# A nanobody against a baculovirus 20.8 kDa protein

The starting design was a 118-residue nanobody (VHH), modelled against the uncharacterized 20.8 kDa protein of the FGF-VUBI intergenic region of Autographa californica nuclear polyhedrosis virus.

Target sequence: MWTLQQPDLYAYAVHDGAKRTKIAAFDLDGTLISSKTRSKFPKNPDDWQLLPCAHKLKRLYELGYDLVVFTNQAHLGSGKIKASDLLYKLENIKKATGVPISFYVSPNKDEHRKPDTGMWREMAKQFTHIDKEQSFYVGDAAGRINLTTGQKDFSDSDRVFAKNLSLQFYTPEQFIQLDLDL

Starting design: QWQLVESGGGLVQAGGSLRLSCTASGFTISSYNTGWYRQTAGNEREWVAFIYSSGIIAYADSVKGRFTISRDNAKNTVYLQMNSLKPEDTAVYYCATGRSGFGGGFSWGQGTPVTVSS

The predicted pose of the binder on its target:
């Protein structure tokens, strides 16, 4: 069930069992999904496909993580996309992964928007204790620069979000290289 | 002017092999992430294999050990070597290339059909 803290936050917290102590947290766009098209601003709520990181979520759940998505969605706040379309999209993404996932969505430029930590603080209300040393955050906005082409990540908001929380941070490609069975 | 052209599809018996090619023009393929996806009629596209611009590689569980993705920068081409093919590998195979950080999604080729007969 989606909760709305108008206008600042949309949250879907999974309540189907005892809360765990370790969190595997992910950005959405560029980390778990991409557009099927070259659209700069995909308006069709079916215009997404899973990326490699998403295929690891089931294993993380089996290893005792609670799974959480933190996503900045400025087009929701500006009205360029409808809330109903976004929520429909997120439900179908959850179904495609086949595991329980909580979503926290920031529509505006306030304390909920990464790299600020408001979405984490709202998520943390669901837990008695979170073991941050065993928890991590994965995101593609890492401030990387390709020294050969000069190409840059759009921002560093995911890396700074993890830093502000003192969480282990991985880029998607670093995360894919982890041996989860160790 | 970015173009991706897949080739190498065809009909093959179960247990056989095929090598798919994805040749890029208008951009340097190694500067981007590239993946192979496949699609059967009436279903959504399914991820198969991925090579990041960094050279890091990932495979879907269903193809691990049978398929190998590689990149030849001199030919501006990404390959998918498919061994030990099964009838359930029958699909149209698509190459997709996307920017780091995901501005603008993926560019797709037209697809190359693969049929694996039993």
């Amino acid at each position: 069930m989606w909760t709305l803290q108008q206008p600042d936050l949309y949250a879907y917290a999974v309540h189907d069992g005892a809360k765990r102590t370790k969190i595997a947290a992910f950005d959405l766009d560029g980390t778990l999904i991409s557009s099927k098209t070259r659209s700069k601003f995909p308006k069709n709520p079916d215009d997404w496909q899973l990326l490699p990181c998403a295929h690891k979520l089931k294993r993380l759940y089996e290893l005792g993580y609670d799974l959480v998505v933190f996503t900045n969605q400025a087009h929701l706040g500006s009205g360029k996309i409808k809330a109903s379309d976004l929520l429909y999209k997120l439900e179908n993404i959850k179904k495609a992964t086949g595991v329980p996932i909580s979503f926290y969505v920031s529509p505006n430029k306030d304390e909920h928007r990464k790299p600020d930590t408001g979405m984490w603080r709202e998520m943390a209300k669901q837990f008695t204790h979170i073991d941050k040393e065993q928890s991590f955050y994965v995101g593609d906005a890492a401030g990387r620069i390709n020294l050969t082409t000069g190409q840059k990540d759009f921002s560093d908001s995911d890396r700074v979000f993890a830093k502000n929380l003192s969480l282990q941070f991985y880029t998607p490609e670093q995360f894919i290289q982890l041996d989860l069975d160790l | 002017q970015w173009q991706l052209v897949e080739s190498g599809g065809g009909l093959v018996q179960a247990g056989g092999s095929l090598r798919l090619s994805c040749t890029a023009s208008g951009f340097t393929i190694s500067s981007y992430n590239t993946g192979w996806y496949r699609q059967t009629a009436g279903n959504e596209r399914e991820w198969v294999a991925f090579i990041y611009s960094s050279g890091i590689i990932a495979y879907a569980d269903s193809v691990k050990g049978r398929f190998t993705i590689s990149r030849d920068n001199a030919k501006n081409t990404v390959y998918l070597q498919m061994n030990s093919l099964k009838p359930e590998d029958t699909a149209v195979y698509y190459c997709a290339t996307g920017r780091s950080g995901f501005g603008g999604g993926f560019s797709w080729g037209q697809g190359t059909p693969v049929t694996v007969s039993s």

With each chain numbered sequentially, the binder's CDR3 residue F106 and framework residues Y37 and W108 gathered around target Q49, while binder W2 and S107 lay against target R38. Binder W47 and F50 covered target P52 on one helix, and CDR2 residues Y52 and I56 met target E173 on another. CDR1 reached a target loop at T149.

All structures and outcomes here were computed rather than measured, with each mutation's effect inferred from how a structure prediction model rated the interface. Each trial was compared with the best design up to that point, called the reference.

## CDR3 and CDR2 at separate patches

Trial 1 made F106->T in CDR3. The phenylalanine had packed against target Q49 and L51, with its backbone hydrogen-bonded to that of target T37. Predicted binding was stronger, and the mutant became the reference. Threonine kept the backbone pairing and added hydrogen bonds to target Q49 and the backbone of S35. Elsewhere, binder Y52 reached target I176, and binder S107 left target R38. A small hydroxyl-bearing side chain probably suited this polar site because it could satisfy groups that a phenyl ring only covered.

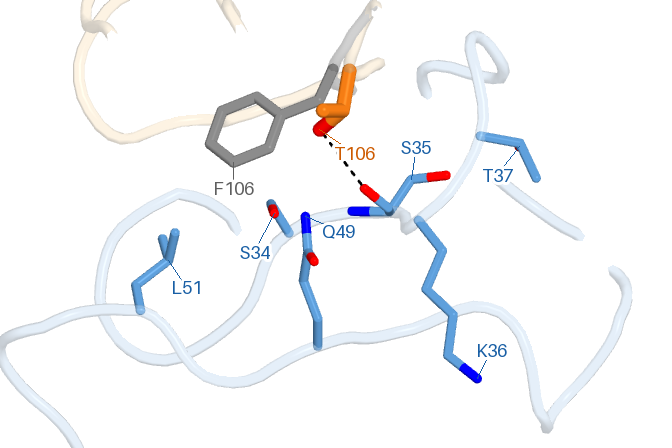
F106->T beside target S35, T37, Q49 and L51, with the old side chain gray, the new one orange and target residues blue. Only one of the repeated predictions is pictured each time, with dashes for its possible hydrogen bonds; the text follows the consensus of the predictions, so the two can differ.

Trial 2 tested I56->Y in CDR2, where isoleucine had rested against target E173 and Q177. The mutation was predicted to destabilize the complex severely and was dropped. The binder could no longer be placed reliably, so no new contacts could be trusted. The larger ring may not have fitted against the helix.

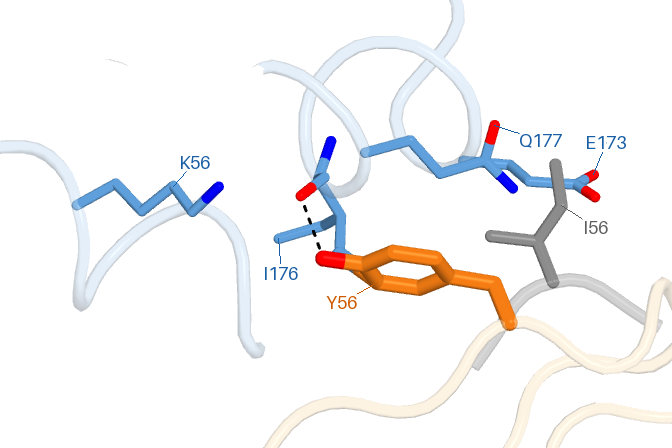
I56->Y with target K56, E173, I176 and Q177.

## CDR3 and CDR1 among the target's loops

Trial 3 introduced F102->D at a CDR3 position that had only grazed target G30. Predicted affinity was essentially unchanged, and the reference kept its phenylalanine. The aspartate formed a salt bridge with target K40, while binder G101 and G104 gained backbone hydrogen bonds to target F154 and S35, respectively. These additions brought no net benefit, perhaps because an exposed ion pair recovers little more than it costs in lost hydration.

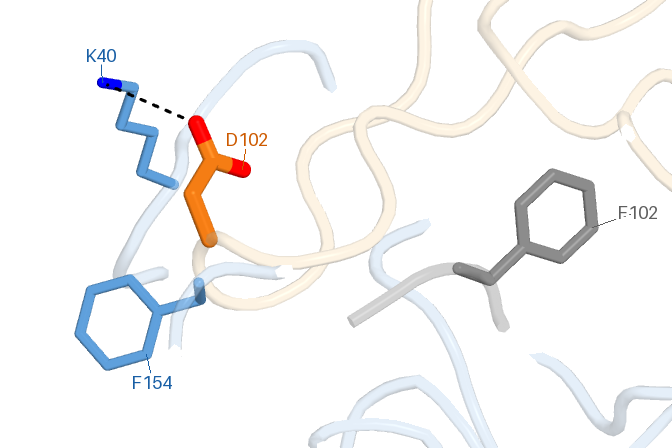
F102->D with target K40 and F154, the old binder laid onto the new pose.

In trial 4, S31->T replaced the CDR1 serine that lay against target T149. Predicted affinity was slightly higher, and the mutation joined F106->T in the reference. Threonine retained that contact and also touched target Q151, so its extra methyl group may have supplied a little more packing.

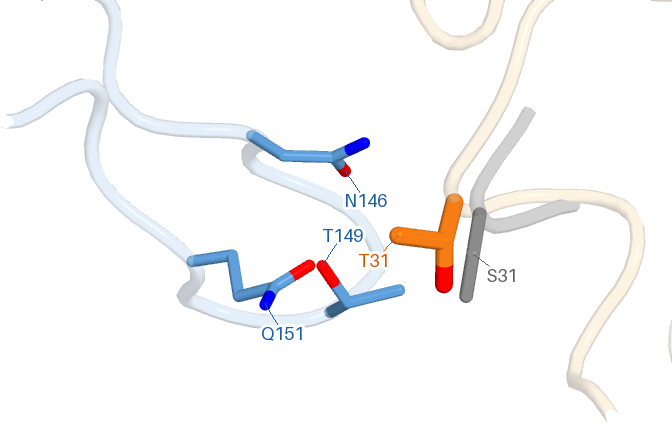
S31->T beside target N146, T149 and Q151.

Trial 5 made G101->R in CDR3, where glycine had been in marginal contact with target D140. Predicted binding was far weaker, and the reference stood. Yet the modelled arginine formed salt bridges with target D27, D140 and D158, hydrogen-bonded to the backbone of D29 and packed against D29 and F154. Binder Y52 meanwhile lost target I176. The contacts alone did not explain so large a decline. Stripping water from the charges, or reshaping the loop around a long side chain, may have outweighed the attraction.

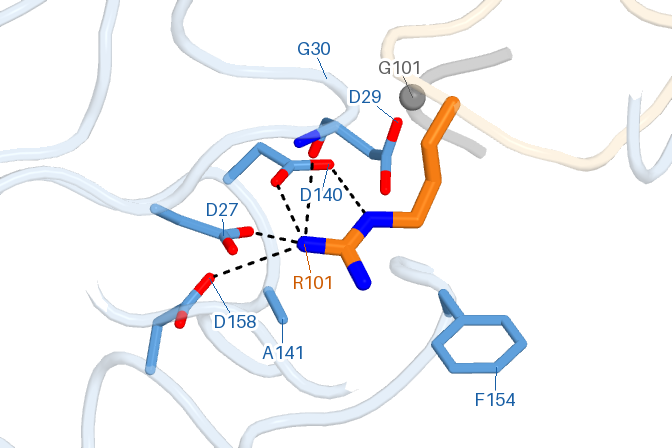
G101->R among target D27, D29, D140, F154 and D158.

Trial 6, G104->D, altered a CDR3 glycine that had skimmed target S39 and K40. It was predicted to weaken binding greatly and was not kept. No dependable pose emerged, although the nearby lysine might have seemed a natural partner for an acid. The loop may have needed glycine's small size or backbone freedom here.

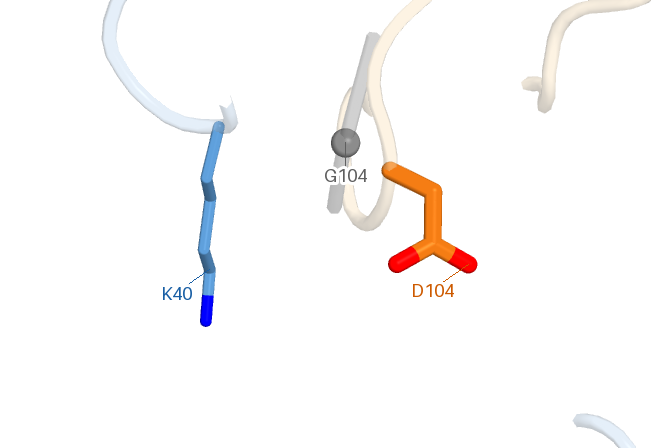
G104->D with target K40.

In trial 7, G103->Q changed the adjacent glycine, which had lightly touched target K40. Predicted affinity was lower, so glycine stayed. The glutamine lay against target D29, and binder S100 and T106 gained hydrogen bonds to target Q151 and S34, respectively. Binder Y52, however, lost contact with target P172. A side chain here may have shifted the loop at some cost to the fit elsewhere.

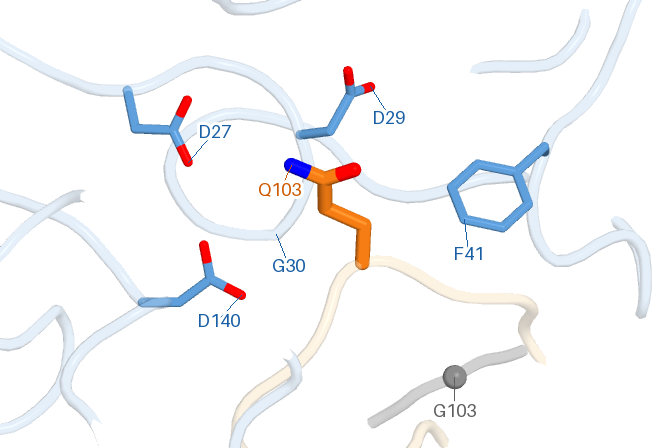
G103->Q with target D27, D29, G30, F41 and D140, the old binder laid onto the new pose.

Trial 8 tested G104->E, again at the glycine bordering target S39 and K40. Predicted binding was much weaker, and the mutation was discarded. As with aspartate, the model found no convincing arrangement. Giving the acid a longer reach did not help, which suggested that the difficulty lay in losing glycine or in placing a negative charge there.

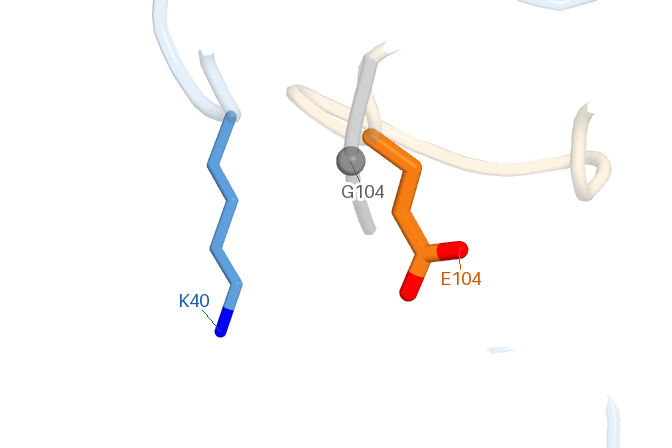
G104->E with target K40.

## CDR2 and the target's helices

Trial 9 made I56->N, replacing the isoleucine that met target E173 and Q177 with a polar residue of similar size. Predicted affinity was far lower, and isoleucine was retained. The resulting pose was too uncertain to interpret. Together with the tyrosine result, this suggested a preference for a compact aliphatic side chain. Glutamate and glutamine have polar tips, but their methylene groups can offer a nonpolar surface.

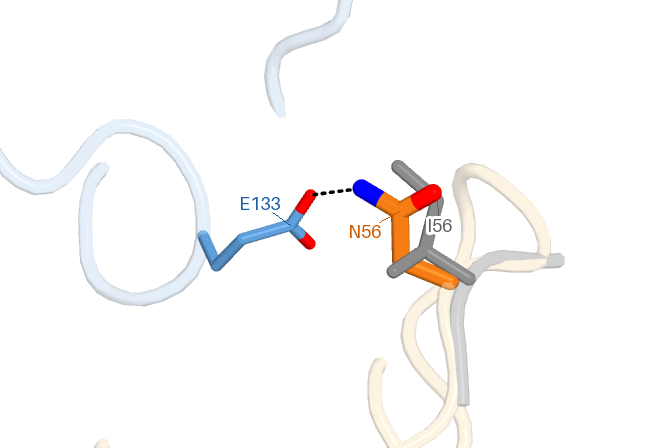
I56->N with target E133, the old binder laid onto the new pose.

Trial 10 introduced Y52->K. In the reference, this binder tyrosine spanned target P172, E173 and I176. The mutation was predicted to destabilize the complex greatly and was set aside. Without a trustworthy pose, there was no evidence that lysine paired with target E173. A flexible charged chain was probably a poor substitute for the ring's broad packing surface.

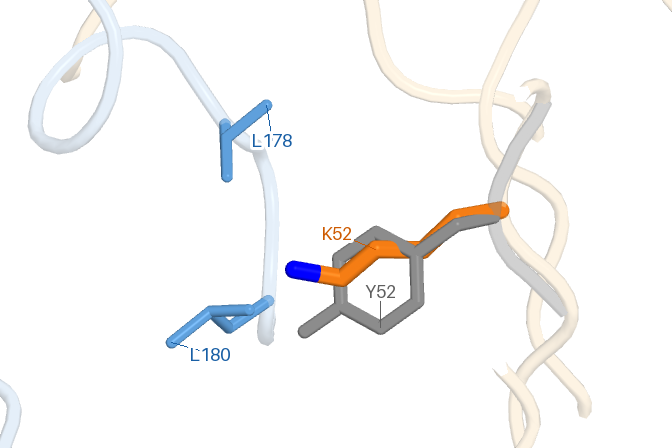
Y52->K with target L178 and L180, the old binder laid onto the new pose.

In trial 11, Y52->R exchanged the same ring over target P172, E173 and I176 for arginine. Here too predicted binding was far weaker, leaving the reference unchanged and the mutant's placement unresolved. Since neither basic residue could stand in for tyrosine, shape and nonpolar contact appeared to matter more than matching the glutamate's charge.

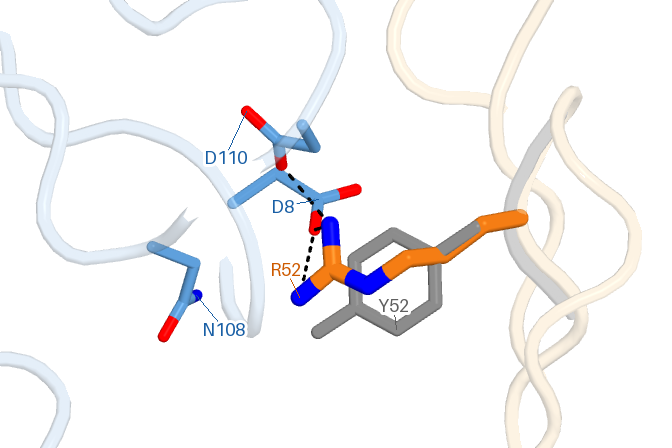
Y52->R with target D8, N108 and D110, the old binder laid onto the new pose.

Trial 12 tested F50->M, at the binder phenylalanine covering target L51 and P52. Predicted affinity was much lower, and the mutation was not carried forward. The model did not settle on a binding mode. Methionine preserved hydrophobic character, so the missing feature may have been the flat, rigid ring, a common packing partner for proline.

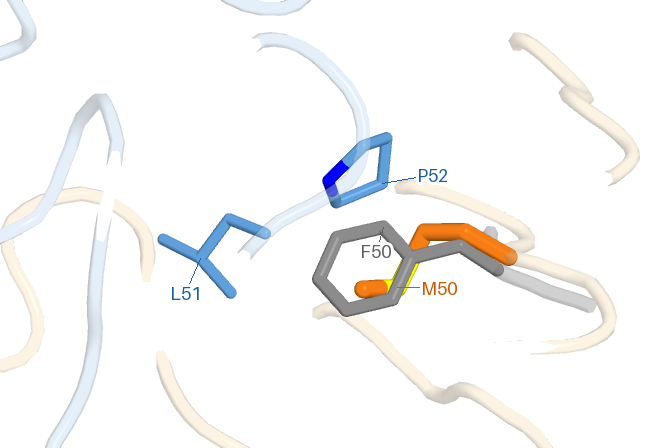
F50->M with target L51 and P52.

Trial 13 made A58->T, where the binder's alanine had touched target I176. This was predicted to weaken binding sharply, and alanine remained. Threonine contacted both target P52 and I176, and binder W2 and Y32 gained hydrogen bonds to target R38 and Q151, respectively. Nothing in these contacts accounted for the decline, though a branched, polar side chain may have been awkward between two nonpolar residues.

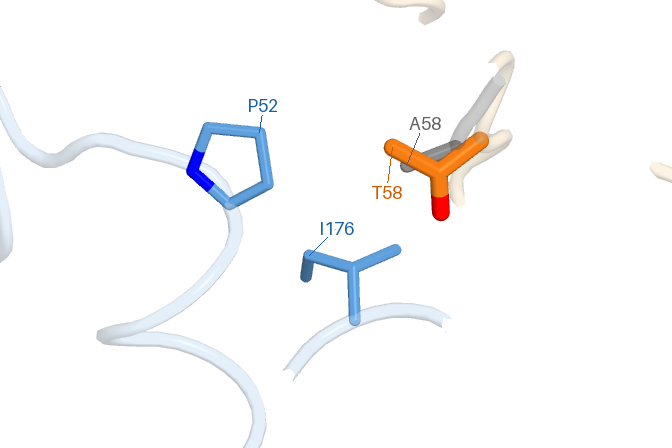
A58->T beside target P52 and I176.

## Small side chains across the CDRs

Trial 14, T31->G, removed the CDR1 side chain that packed against target T149 and Q151. Predicted binding was slightly stronger, and glycine replaced threonine in the reference. The packing gave way to a hydrogen bond from the binder's backbone to target N146, and binder K64 no longer sat close to the like-charged target K56. Threonine and glycine had each brought a small gain, apparently by different routes, one through packing and the other through backbone access.

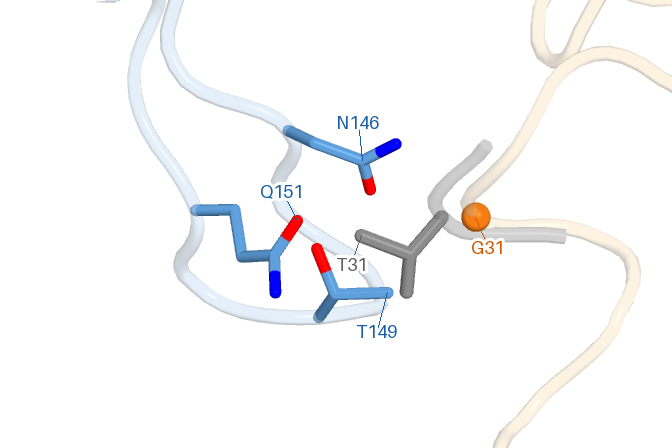
T31->G beside target N146, T149 and Q151.

Trial 15 introduced G105->Q at a CDR3 glycine that had brushed target S35 and the stretch from T37 to K40. Predicted binding stayed about the same, and the reference was retained. Glutamine packed against target R38 and hydrogen-bonded to its backbone, while binder W47 and F102 gained hydrogen bonds to target H55 and D140, respectively. However, binder T106 lost its bonds to target T37 and Q49, and binder K64 again approached target K56. Gains and losses plausibly cancelled.

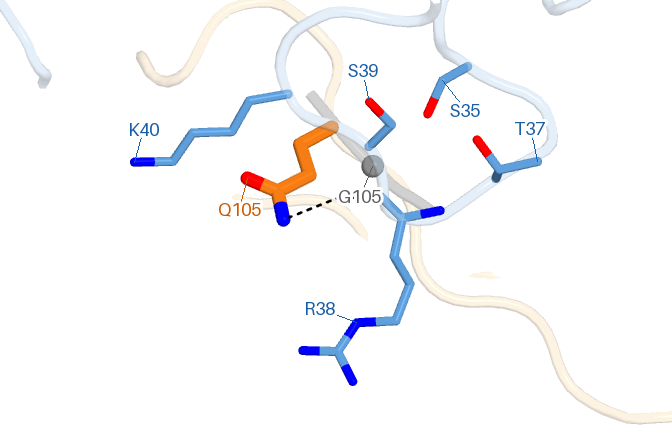
G105->Q along target S35, T37, R38, S39 and K40.

In trial 16, G105->T replaced the same glycine, in loose contact with that target loop. The mutation was predicted to destabilize the complex and was dropped. Threonine lay against target K40, but binder T106 lost its backbone pairing with target T37, and binder E44 lost a salt bridge to target K36. Both substitutions at this position thus disturbed T106, and threonine may have fared worse because it lacked glutamine's compensating bond to target R38.

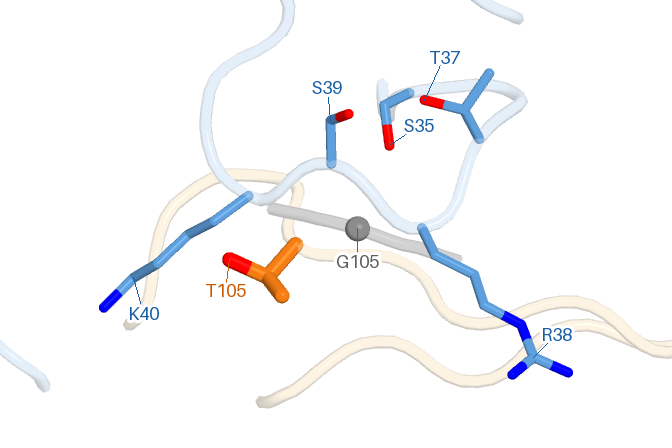
G105->T along target S35, T37, R38, S39 and K40.

Trial 17 tested S54->H in CDR2, where serine had scarcely reached target E173. Predicted affinity was lower, so serine was kept. Histidine engaged the glutamate no more closely. Binder W108 lost its packing against target Q49, and binder K64 moved near target K56. With little changed locally, a small shift of the whole binder was a possible cause.

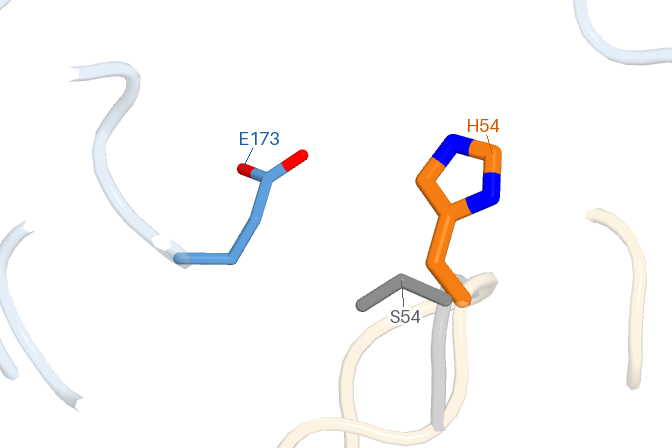
S54->H near target E173.

## What the target asks of a binder

The best design overall came from trial 14 and differed from the start by S31->G + F106->T. Its predicted binding was far stronger than the starting design's, although the modelled interface was only moderately confident.

Final design: QWQLVESGGGLVQAGGSLRLSCTASGFTISGYNTGWYRQTAGNEREWVAFIYSSGIIAYADSVKGRFTISRDNAKNTVYLQMNSLKPEDTAVYYCATGRSGFGGGTSWGQGTPVTVSS

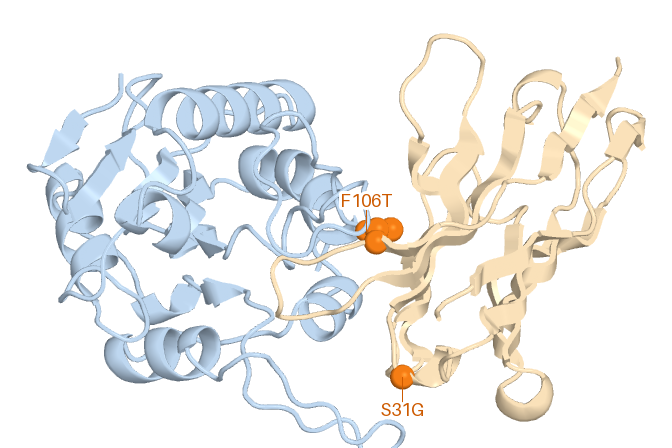
The whole final complex, with the target pale blue, the binder pale orange and the side chains that differ from the start as orange spheres.

At the target's S35 to T37 loop and Q49, the predictions favored hydrogen bonding. Threonine at binder position 106 supplied it, supported by Y37, W108 and the salt bridge from E44 to target K36. Against the helices, they favored closely fitted packing from the binder: aromatic rings at 50 and 52, a compact aliphatic residue at 56 and a small one at 58, with W47 alongside. Every substitution tried at those CDR2 positions greatly lowered predicted affinity.

Binder position 31 was more permissive, with a slight preference for glycine and its backbone bond to target N146. In CDR3, the predictions favored keeping glycine at 101, 103 and 104, whereas aspartate at 102 and glutamine at 105 were tolerated without benefit.

The predictions argued against histidine at binder position 54, threonine at 105, and adding a charge simply because an opposite one lay nearby. No newly charged side chain strengthened predicted binding, even when it formed salt bridges, and extra contacts were by themselves a poor guide to a better design.